The target is an anti-sigma factor antagonist from Pseudomonadota, possibly a single domain of it: MTHAEVNLDRGYAVVALQGEIDLYSSPQARELILGCLEEGRPTLVDLSAVSYIDSSGVASLVEGLQKARAGGLAFALVGVSEAAMKVLQLARLDTVFDVYSGIDACPAV

The starting binder is a nanobody, numbered sequentially along its chain: QVQLVESGGGLVQAGGSLRLSCAASGSSISNYNMGWYRQAPGKQREVVATSFRSGPLLYADSVKGRFTISRDNDKNTVDLQMNNLKPEDTADYYCRAFRIGPGLGLPTYWGQGTQVTVSS

A model of the two together, with the target as the first chain:
Amino acid sequence: MTHAEVNLDRGYAVVALQGEIDLYSSPQARELILGCLEEGRPTLVDLSAVSYIDSSGVASLVEGLQKARAGGLAFALVGVSEAAMKVLQLARLDTVFDVYSGIDACPAV
Amino acid sequence: QVQLVESGGGLVQAGGSLRLSCAASGSSISNYNMGWYRQAPGKQREVVATSFRSGPLLYADSVKGRFTISRDNDKNTVDLQMNNLKPEDTADYYCRAFRIGPGLGLPTYWGQGTQVTVSS
């Protein structure tokens, strides 16, 4: 099961996801990501502990990007694991998202 | 569909404490992300604390360690315990219930607010 946490760091809401992000676990990830954006918070999704992500997980990330753009909010992925990067690359989304090695590399908000 | 009523505001000296309560009716708070927001005169409304439906809690940096958000499912209430209050905490405080529904449409419900004044 996915374990997810949310913290505020340097002005970002940081949604930290862990484990497998699939059809069963993506609803929580989606709710936290979109919830932070609904509150008007610039949002980072930390994927460093994600071992697997499928199309449902990727769809949640895309929804986040769309909502962020609509609200004029910063949105990025940080610490994208090797496994998650392969999925993003196959979907040609590795260049669509802003991706940083960690929060230290993110622009100031 | 959901009605929210805040209570517990008032005048308090700096360093003091207040407990705000948000009573919900029309639906269980267990179905909602619940948040406390505040708006000082001439300022934009800002989020103070959030209790996400799935469990995580998030606090604004300015209140972290001093404020605690909590739920009581039996009473259908969401409280904000405010300790070590400062003059800059003076604001109207609002309760919000929201959820992430199908698609990107988000039903949102607001209370009418409760005034907190912190004197120096």
């Amino acid at each position: 099961m996915t374990h997810a946490e949310v913290n505020l760091d340097r002005g970002y809401a940081v949604v930290a996801l862990q484990g497998e992000i699939d059809l069963y676990s993506s609803p929580q990830a989606r709710e936290l990501i979109l919830g932070c954006l609904e509150e008007g918070r610039p949002t980072l999704v930390d994927l460093s502990a994600v071992s697997y992500i499928d199309s449902s997980g990727v769809a949640s990330l895309v929804e986040g990007l769309q909502k962020a753009r609509a609200g004029g909010l910063a949105f990025a992925l940080v610490g994208v694991s090797e496994a998650a990067m392969k999925v993003l690359q196959l979907a040609r989304l590795d260049t669509v998202f802003d991706v940083y090695s960690g929060i230290d590399a993110c622009p100031a908000v | 569909q959901v009605q929210l009523v805040e209570s517990g505001g008032g005048l308090v000296q700096a360093g003091g404490s207040l407990r705000l309560s948000c009573a919900a009716s029309g639906s269980s708070i267990s179905n909602y992300n619940m948040g406390w927001y505040r708006q000082a005169p001439g300022k934009q409304r800002e989020v103070v604390a959030t209790s996400f439906r799935s469990g995580p809690l998030l606090y604004a940096d300015s209140v972290k360690g001093r404020f605690t958000i909590s739920r009581d499912n039996d009473k259908n209430t969401v409280d904000l315990q405010m300790n070590n209050l400062k003059p800059e905490d003076t604001a109207d405080y609002y309760c919000r219930a929201f959820r992430i529904g199908p698609g990107l449409g988000l039903p949102t419900y607001w209370g009418q607010g409760t005034q907190v004044t912190v004197s120096s």

Every structure and every effect described here is a computed prediction, with no measurement behind it.

The binder's I100, in CDR3, rests against the target's helical residues E31, L34 and G35. Does I100G reduce predicted affinity?

Yes, predicted affinity falls sharply, and the candidate has no reliably modelled pose. Glycine removes the side chain and loosens the backbone, probably costing the loop a hydrophobic anchor. The starting design remains the parent sequence, the best so far and the base for the next mutation.

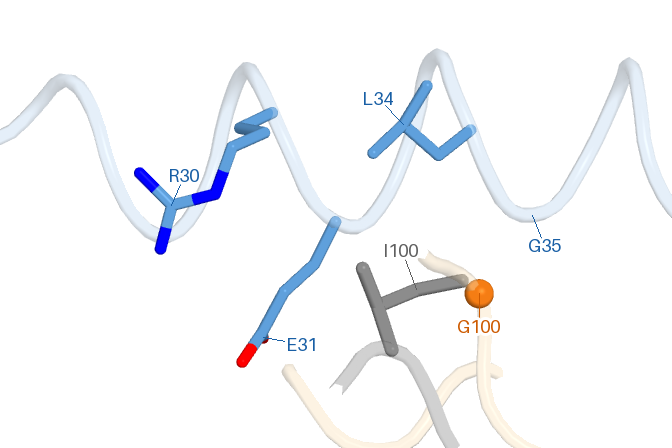
The binder's I100G site is shown near target residues R30, E31, L34 and G35, with the old side chain in gray, the new residue in orange and the target's residues in blue. Only one of the repeated predictions is pictured each time, with dashes for its possible hydrogen bonds; the description keeps to bonds found in a majority of the models.

I100W puts a large aromatic ring in place of the same isoleucine. Which is expected to bind more tightly, this candidate or the parent sequence?

The parent sequence, by a wide margin. Again no dependable pose emerges. With both glycine and tryptophan faring badly, this spot on the helix seems to need a side chain of moderate size.

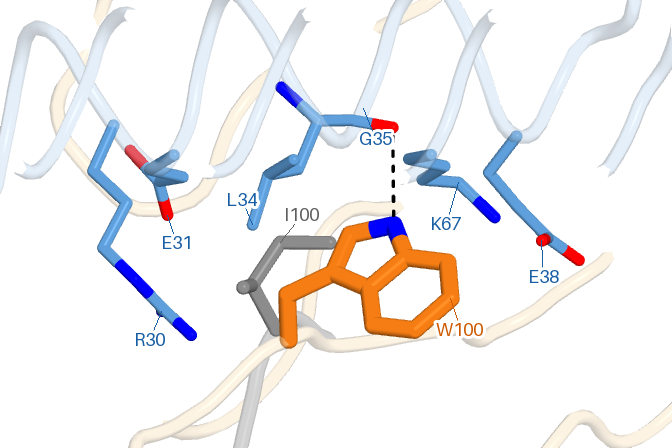
I100W is shown near target residues R30, E31, L34, G35, E38 and K67.

The binder's P56, in CDR2, lies against the target's L32. True or false: P56V boosts predicted affinity.

False; predicted affinity goes down. Valine keeps the L32 contact and also reaches the target's V6, so the contacts alone do not explain the decline. Proline's ring may hold the loop in a useful shape that valine cannot maintain.

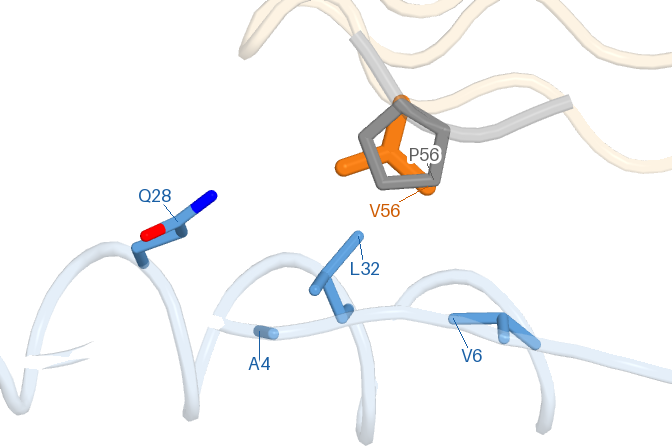
P56V is shown with target residues A4, V6, Q28 and L32.

P56T replaces that proline, the neighbor of the target's L32, with a small polar residue. Can it be adopted without an expected loss of binding?

No, predicted binding drops steeply. Threonine touches the target's V6 but loses L32. It resembles valine in shape yet fares worse, suggesting that a hydroxyl beside this hydrophobic patch adds to the cost of losing proline.

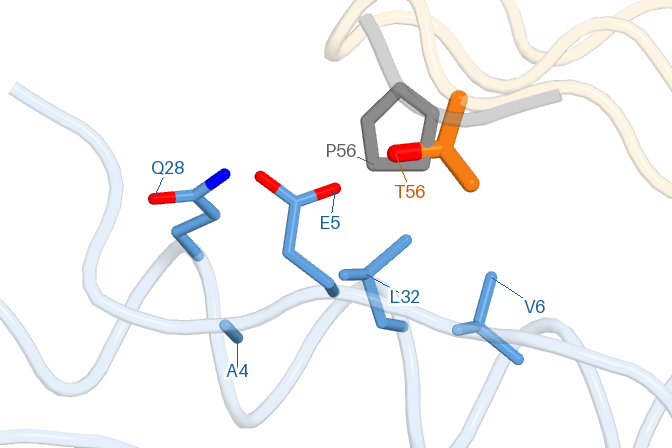
P56T is shown with target residues A4, E5, V6, Q28 and L32.

The binder's F98, in CDR3, sits against the target's E38 and E39. What does F98I do to predicted affinity?

It reduces it. Isoleucine still touches both glutamates, the binder's F52 gains the target's V6 and C36, and the binder's G101 forms a backbone hydrogen bond to the target's K67. However, the salt bridge from the binder's R96 to the target's E38 disappears. The aromatic ring may help position that charge pair.

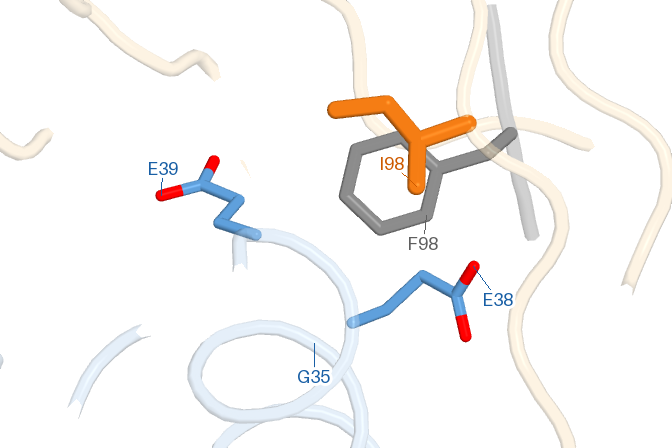
F98I is shown with target residues G35, E38 and E39.

The binder's F52, in CDR2, covers the target's L32 and G35. Does F52T lower predicted affinity?

Yes, greatly, and the binder can no longer be placed with confidence. A glycine in a helix leaves room for a broad ring to lie close, and threonine is probably too small to fill that space.

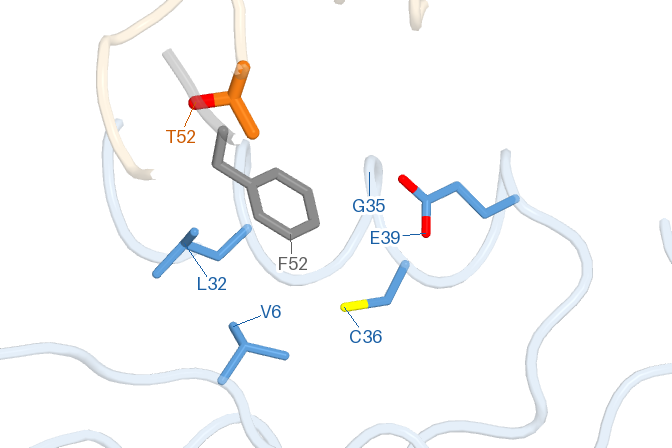
F52T is shown near target residues V6, L32, G35, C36 and E39.

The binder's R53, in CDR2, leans on the target's E31 and forms a salt bridge with it. Which is predicted to bind more tightly, R53P or the parent sequence?

Neither; they look equivalent, and the parent sequence stays. Proline gives up the salt bridge but still touches E31, which also gains a contact from the binder's F52 and a backbone hydrogen bond from its S54. The charge pair appears replaceable.

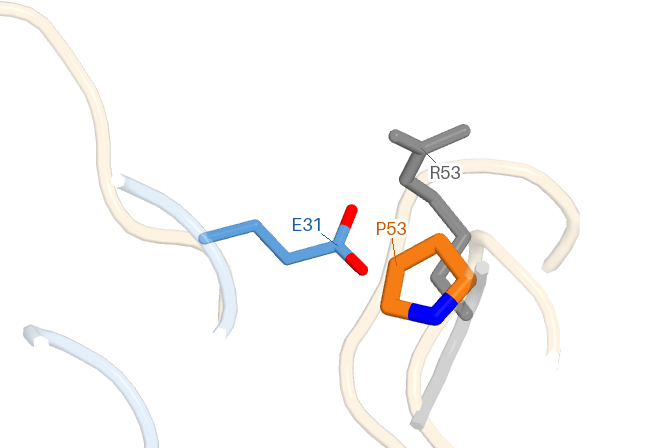
R53P is shown with the target's E31.

The binder's N33, in CDR1, only grazes the target's E31. True or false: N33I raises predicted affinity.

True, predicted affinity goes up, and this candidate becomes the parent sequence. Isoleucine settles against E31, and the binder's F52 gains contacts with the target's V6 and E31. The binder's R53 trades its salt bridge with E31 for a backbone hydrogen bond. A glutamate has a nonpolar stem beneath its charge, and isoleucine probably fits against that stem better than asparagine does.

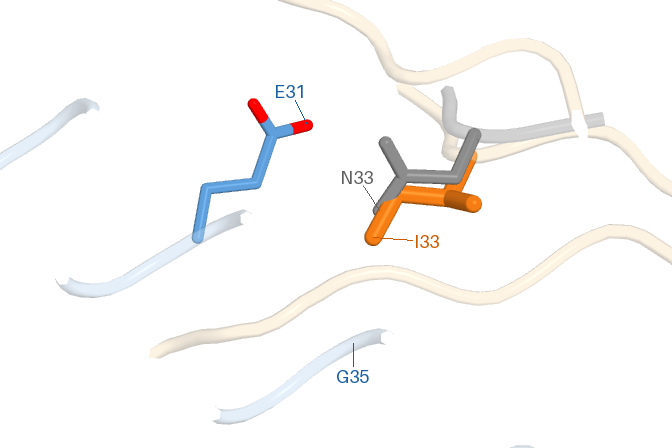
N33I is shown with target residues E31 and G35.

The binder's R53 now holds the target's E31 through a backbone hydrogen bond. Can R53S be adopted without an expected loss of binding?

Yes, predicted binding holds about steady, though without a gain the mutation is not carried forward. Serine keeps the backbone bond and adds its own hydrogen bond to E31. The binder's R96 gains packing on the target's E38, while its I100 picks up the target's R30 and E31 and leaves G35. As with proline, arginine's charge seems dispensable here.

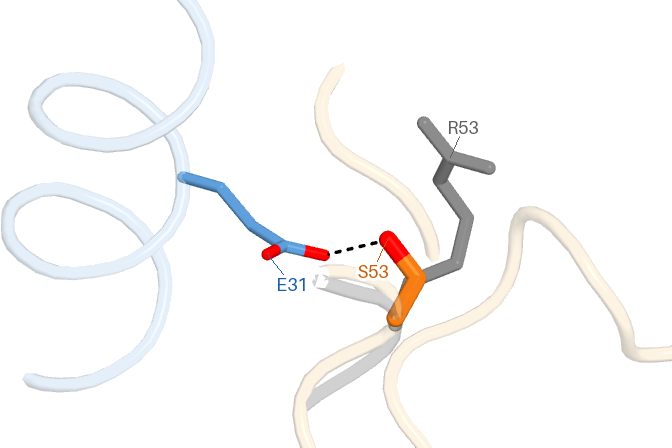
R53S is shown with the target's E31.

The binder's F52 now spans the target's V6, E31, L32 and G35. What does F52V do to predicted affinity?

It cuts it severely, leaving no trustworthy pose. Valine is hydrophobic yet fares as poorly as threonine, which suggests that this position depends on the size and flat face of the ring.

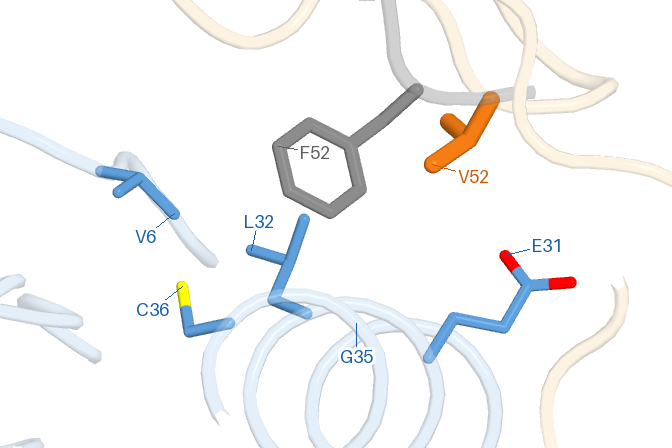
F52V is shown near target residues V6, E31, L32, G35 and C36.

The binder's L58, in CDR2, contacts V6, N7 and L8 on a target strand and R41 in a target loop. Does L58V reduce predicted affinity?

No, predicted affinity is about level, and the parent sequence is unchanged. Valine keeps V6 and L8 but lets go of N7 and R41. The binder's F52 also loses the target's V6, and its I100 loses G35. The hydrophobic contacts with the strand are probably the ones that matter most at position 58.

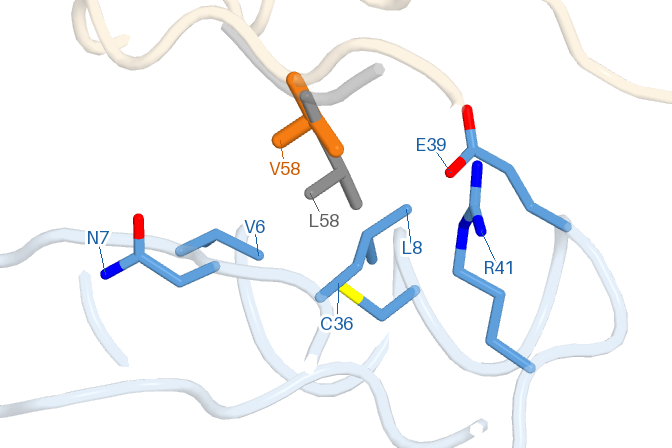
L58V is shown with target residues V6, N7, L8, C36, E39 and R41.

L58G removes the side chain that meets the target's V6, N7, L8 and R41. Which is expected to bind more tightly, this candidate or the parent sequence?

The parent sequence, by far. Glycine only brushes V6. Shortening to valine is tolerated, but removing the side chain probably leaves the strand's hydrophobic surface without a partner.

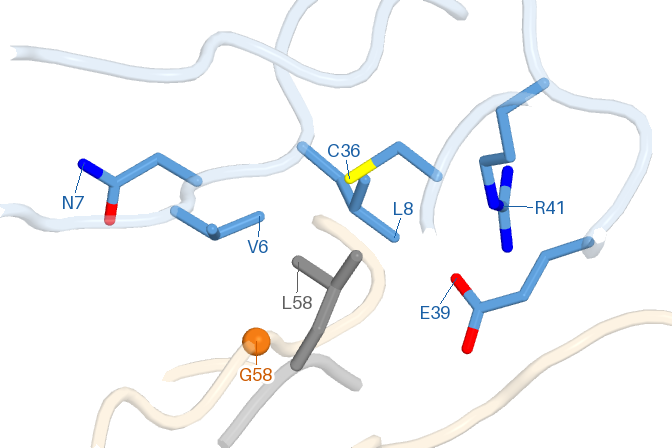
L58G is shown with target residues V6, N7, L8, C36, E39 and R41.

The binder's T50, in CDR2, touches the target's E39 and hydrogen-bonds to it. True or false: T50Y improves predicted affinity.

False; predicted affinity drops heavily. Tyrosine keeps both interactions, the binder's Y37 also touches and hydrogen-bonds to E39, and its S54 gains a backbone bond to the target's Q28. But the binder's F52 loses the target's G35, and its L58 loses N7 and R41. The bulky ring may push these neighbors out of place, at a cost the new hydrogen bonds do not repay.

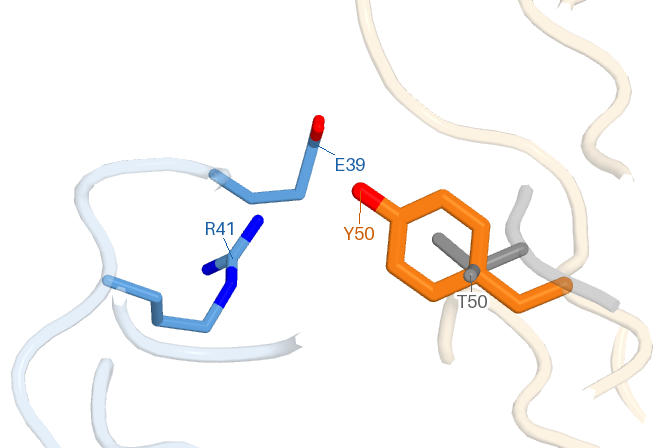
T50Y is shown with target residues E39 and R41.

L58W enlarges the binder's leucine that lies on the target's V6, N7, L8 and R41. Can it be adopted without an expected loss of binding?

No, predicted binding is much weaker. Tryptophan keeps only R41, and the binder's F52 loses the target's V6. The ring is probably too large for a space that suits leucine or valine.

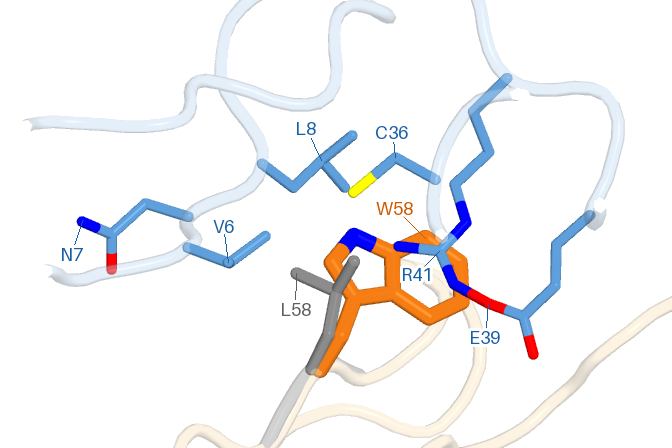
L58W is shown with target residues V6, N7, L8, C36, E39 and R41.

The binder's P107, in CDR3, has no consistent contact with the target. What does P107L do to predicted affinity?

It raises it, and this candidate, which retains N33I, becomes the parent sequence. Leucine makes no consistent contact either. Elsewhere, the binder's V47 gains packing on the target's E39 and its R96 on E38, while its I100 forms a backbone hydrogen bond to the target's R30 and leaves G35. The effect is presumably indirect: removing proline's constraint may let CDR3 settle more favorably.

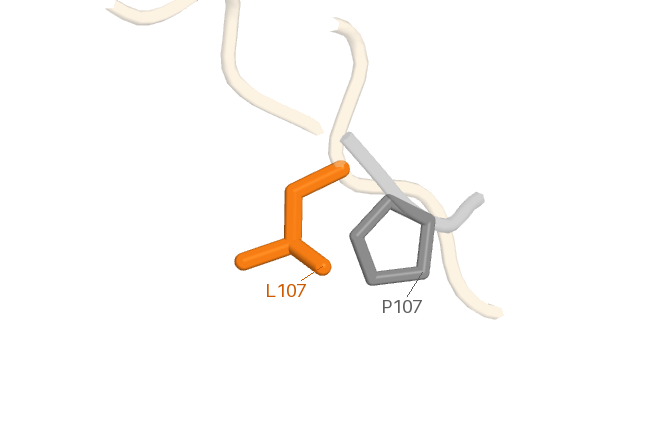
P107L is shown with no target residue close enough to be drawn.

L58Q puts a polar amide where the binder's leucine meets the target's V6, N7, L8 and R41. Does it reduce predicted affinity?

Yes, drastically, and no convincing pose is found. Glutamine is close to leucine in size, so its polarity is the likely problem beside V6 and L8.

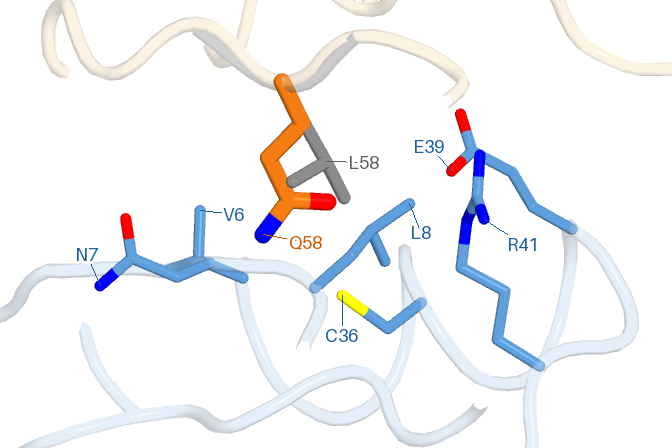
L58Q, laid onto the parent sequence's pose, is shown with target residues V6, N7, L8, C36, E39 and R41.

P56D puts a negative charge where the binder's proline touches the target's L32. Which is predicted to bind more tightly, this candidate or the parent sequence?

The parent sequence, by a large margin. The pose shifts, and aspartate finds no lasting target contact. The binder's F52 loses the target's E31, and its S54 loses both backbone and side-chain hydrogen bonds to that residue. Together with the valine and threonine results, this suggests that position 56 needs both rigidity and a nonpolar surface.

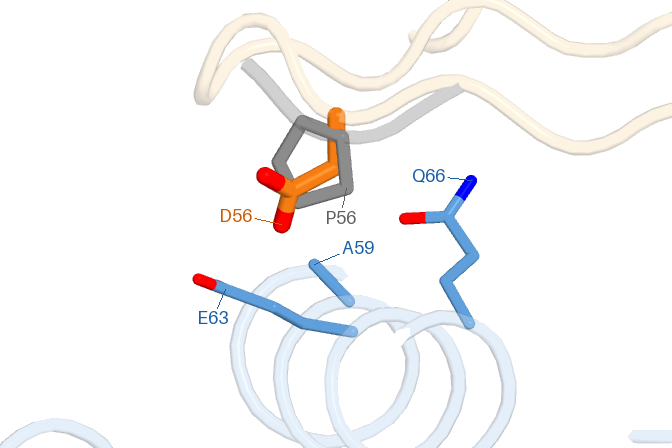
P56D, with the old binder laid onto the new pose, is shown near target residues A59, E63 and Q66.

The best design overall carries N33I and P107L. It has a confidently modelled interface and is predicted to bind far better than the starting design. Its sequence is: QVQLVESGGGLVQAGGSLRLSCAASGSSISNYIMGWYRQAPGKQREVVATSFRSGPLLYADSVKGRFTISRDNDKNTVDLQMNNLKPEDTADYYCRAFRIGPGLGLLTYWGQGTQVTVSS

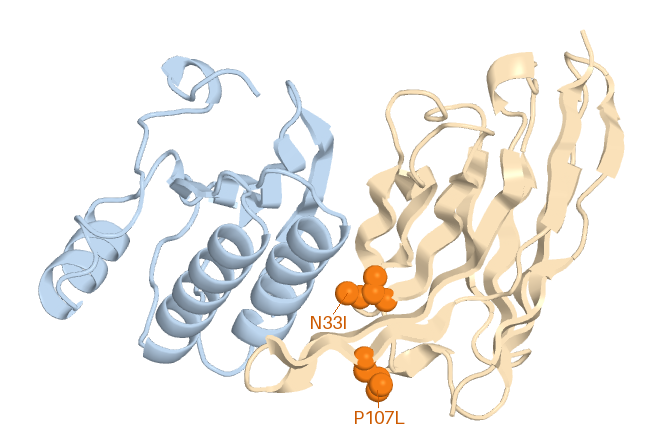
The final complex is shown with the target in pale blue, the binder in pale orange and the side chains that differ from the start as orange spheres.

What, then, does this target want from a binder? The predictions favor well-fitted nonpolar side chains along the target helix around E31 to G35 and on the neighboring strand at V6 and L8. On the binder, that means an aromatic ring at 52, proline at 56, leucine or valine at 58, and isoleucine at 100 beside the target's L34. Isoleucine is favored over asparagine at 33, against the target's E31, and leucine over proline at 107, away from the contact surface.

At the target's acidic E38 and E39, the predictions favor keeping the binder's small, hydrogen-bonding T50 and its aromatic F98 alongside the R96 salt bridge. Binder position 53 is permissive, accepting proline or serine. In the final model, the binder's L104 also touches the target's L34, E63, Q66 and K67, and its L106 touches E38, though no candidate tests either position.

The predictions argue against shrinking the binder's F52, placing glycine or tryptophan at 58 or 100, adding bulk at 50, and putting polar or charged groups at 56 or 58. They favor preserving the nonpolar fit over adding hydrogen bonds that disturb it.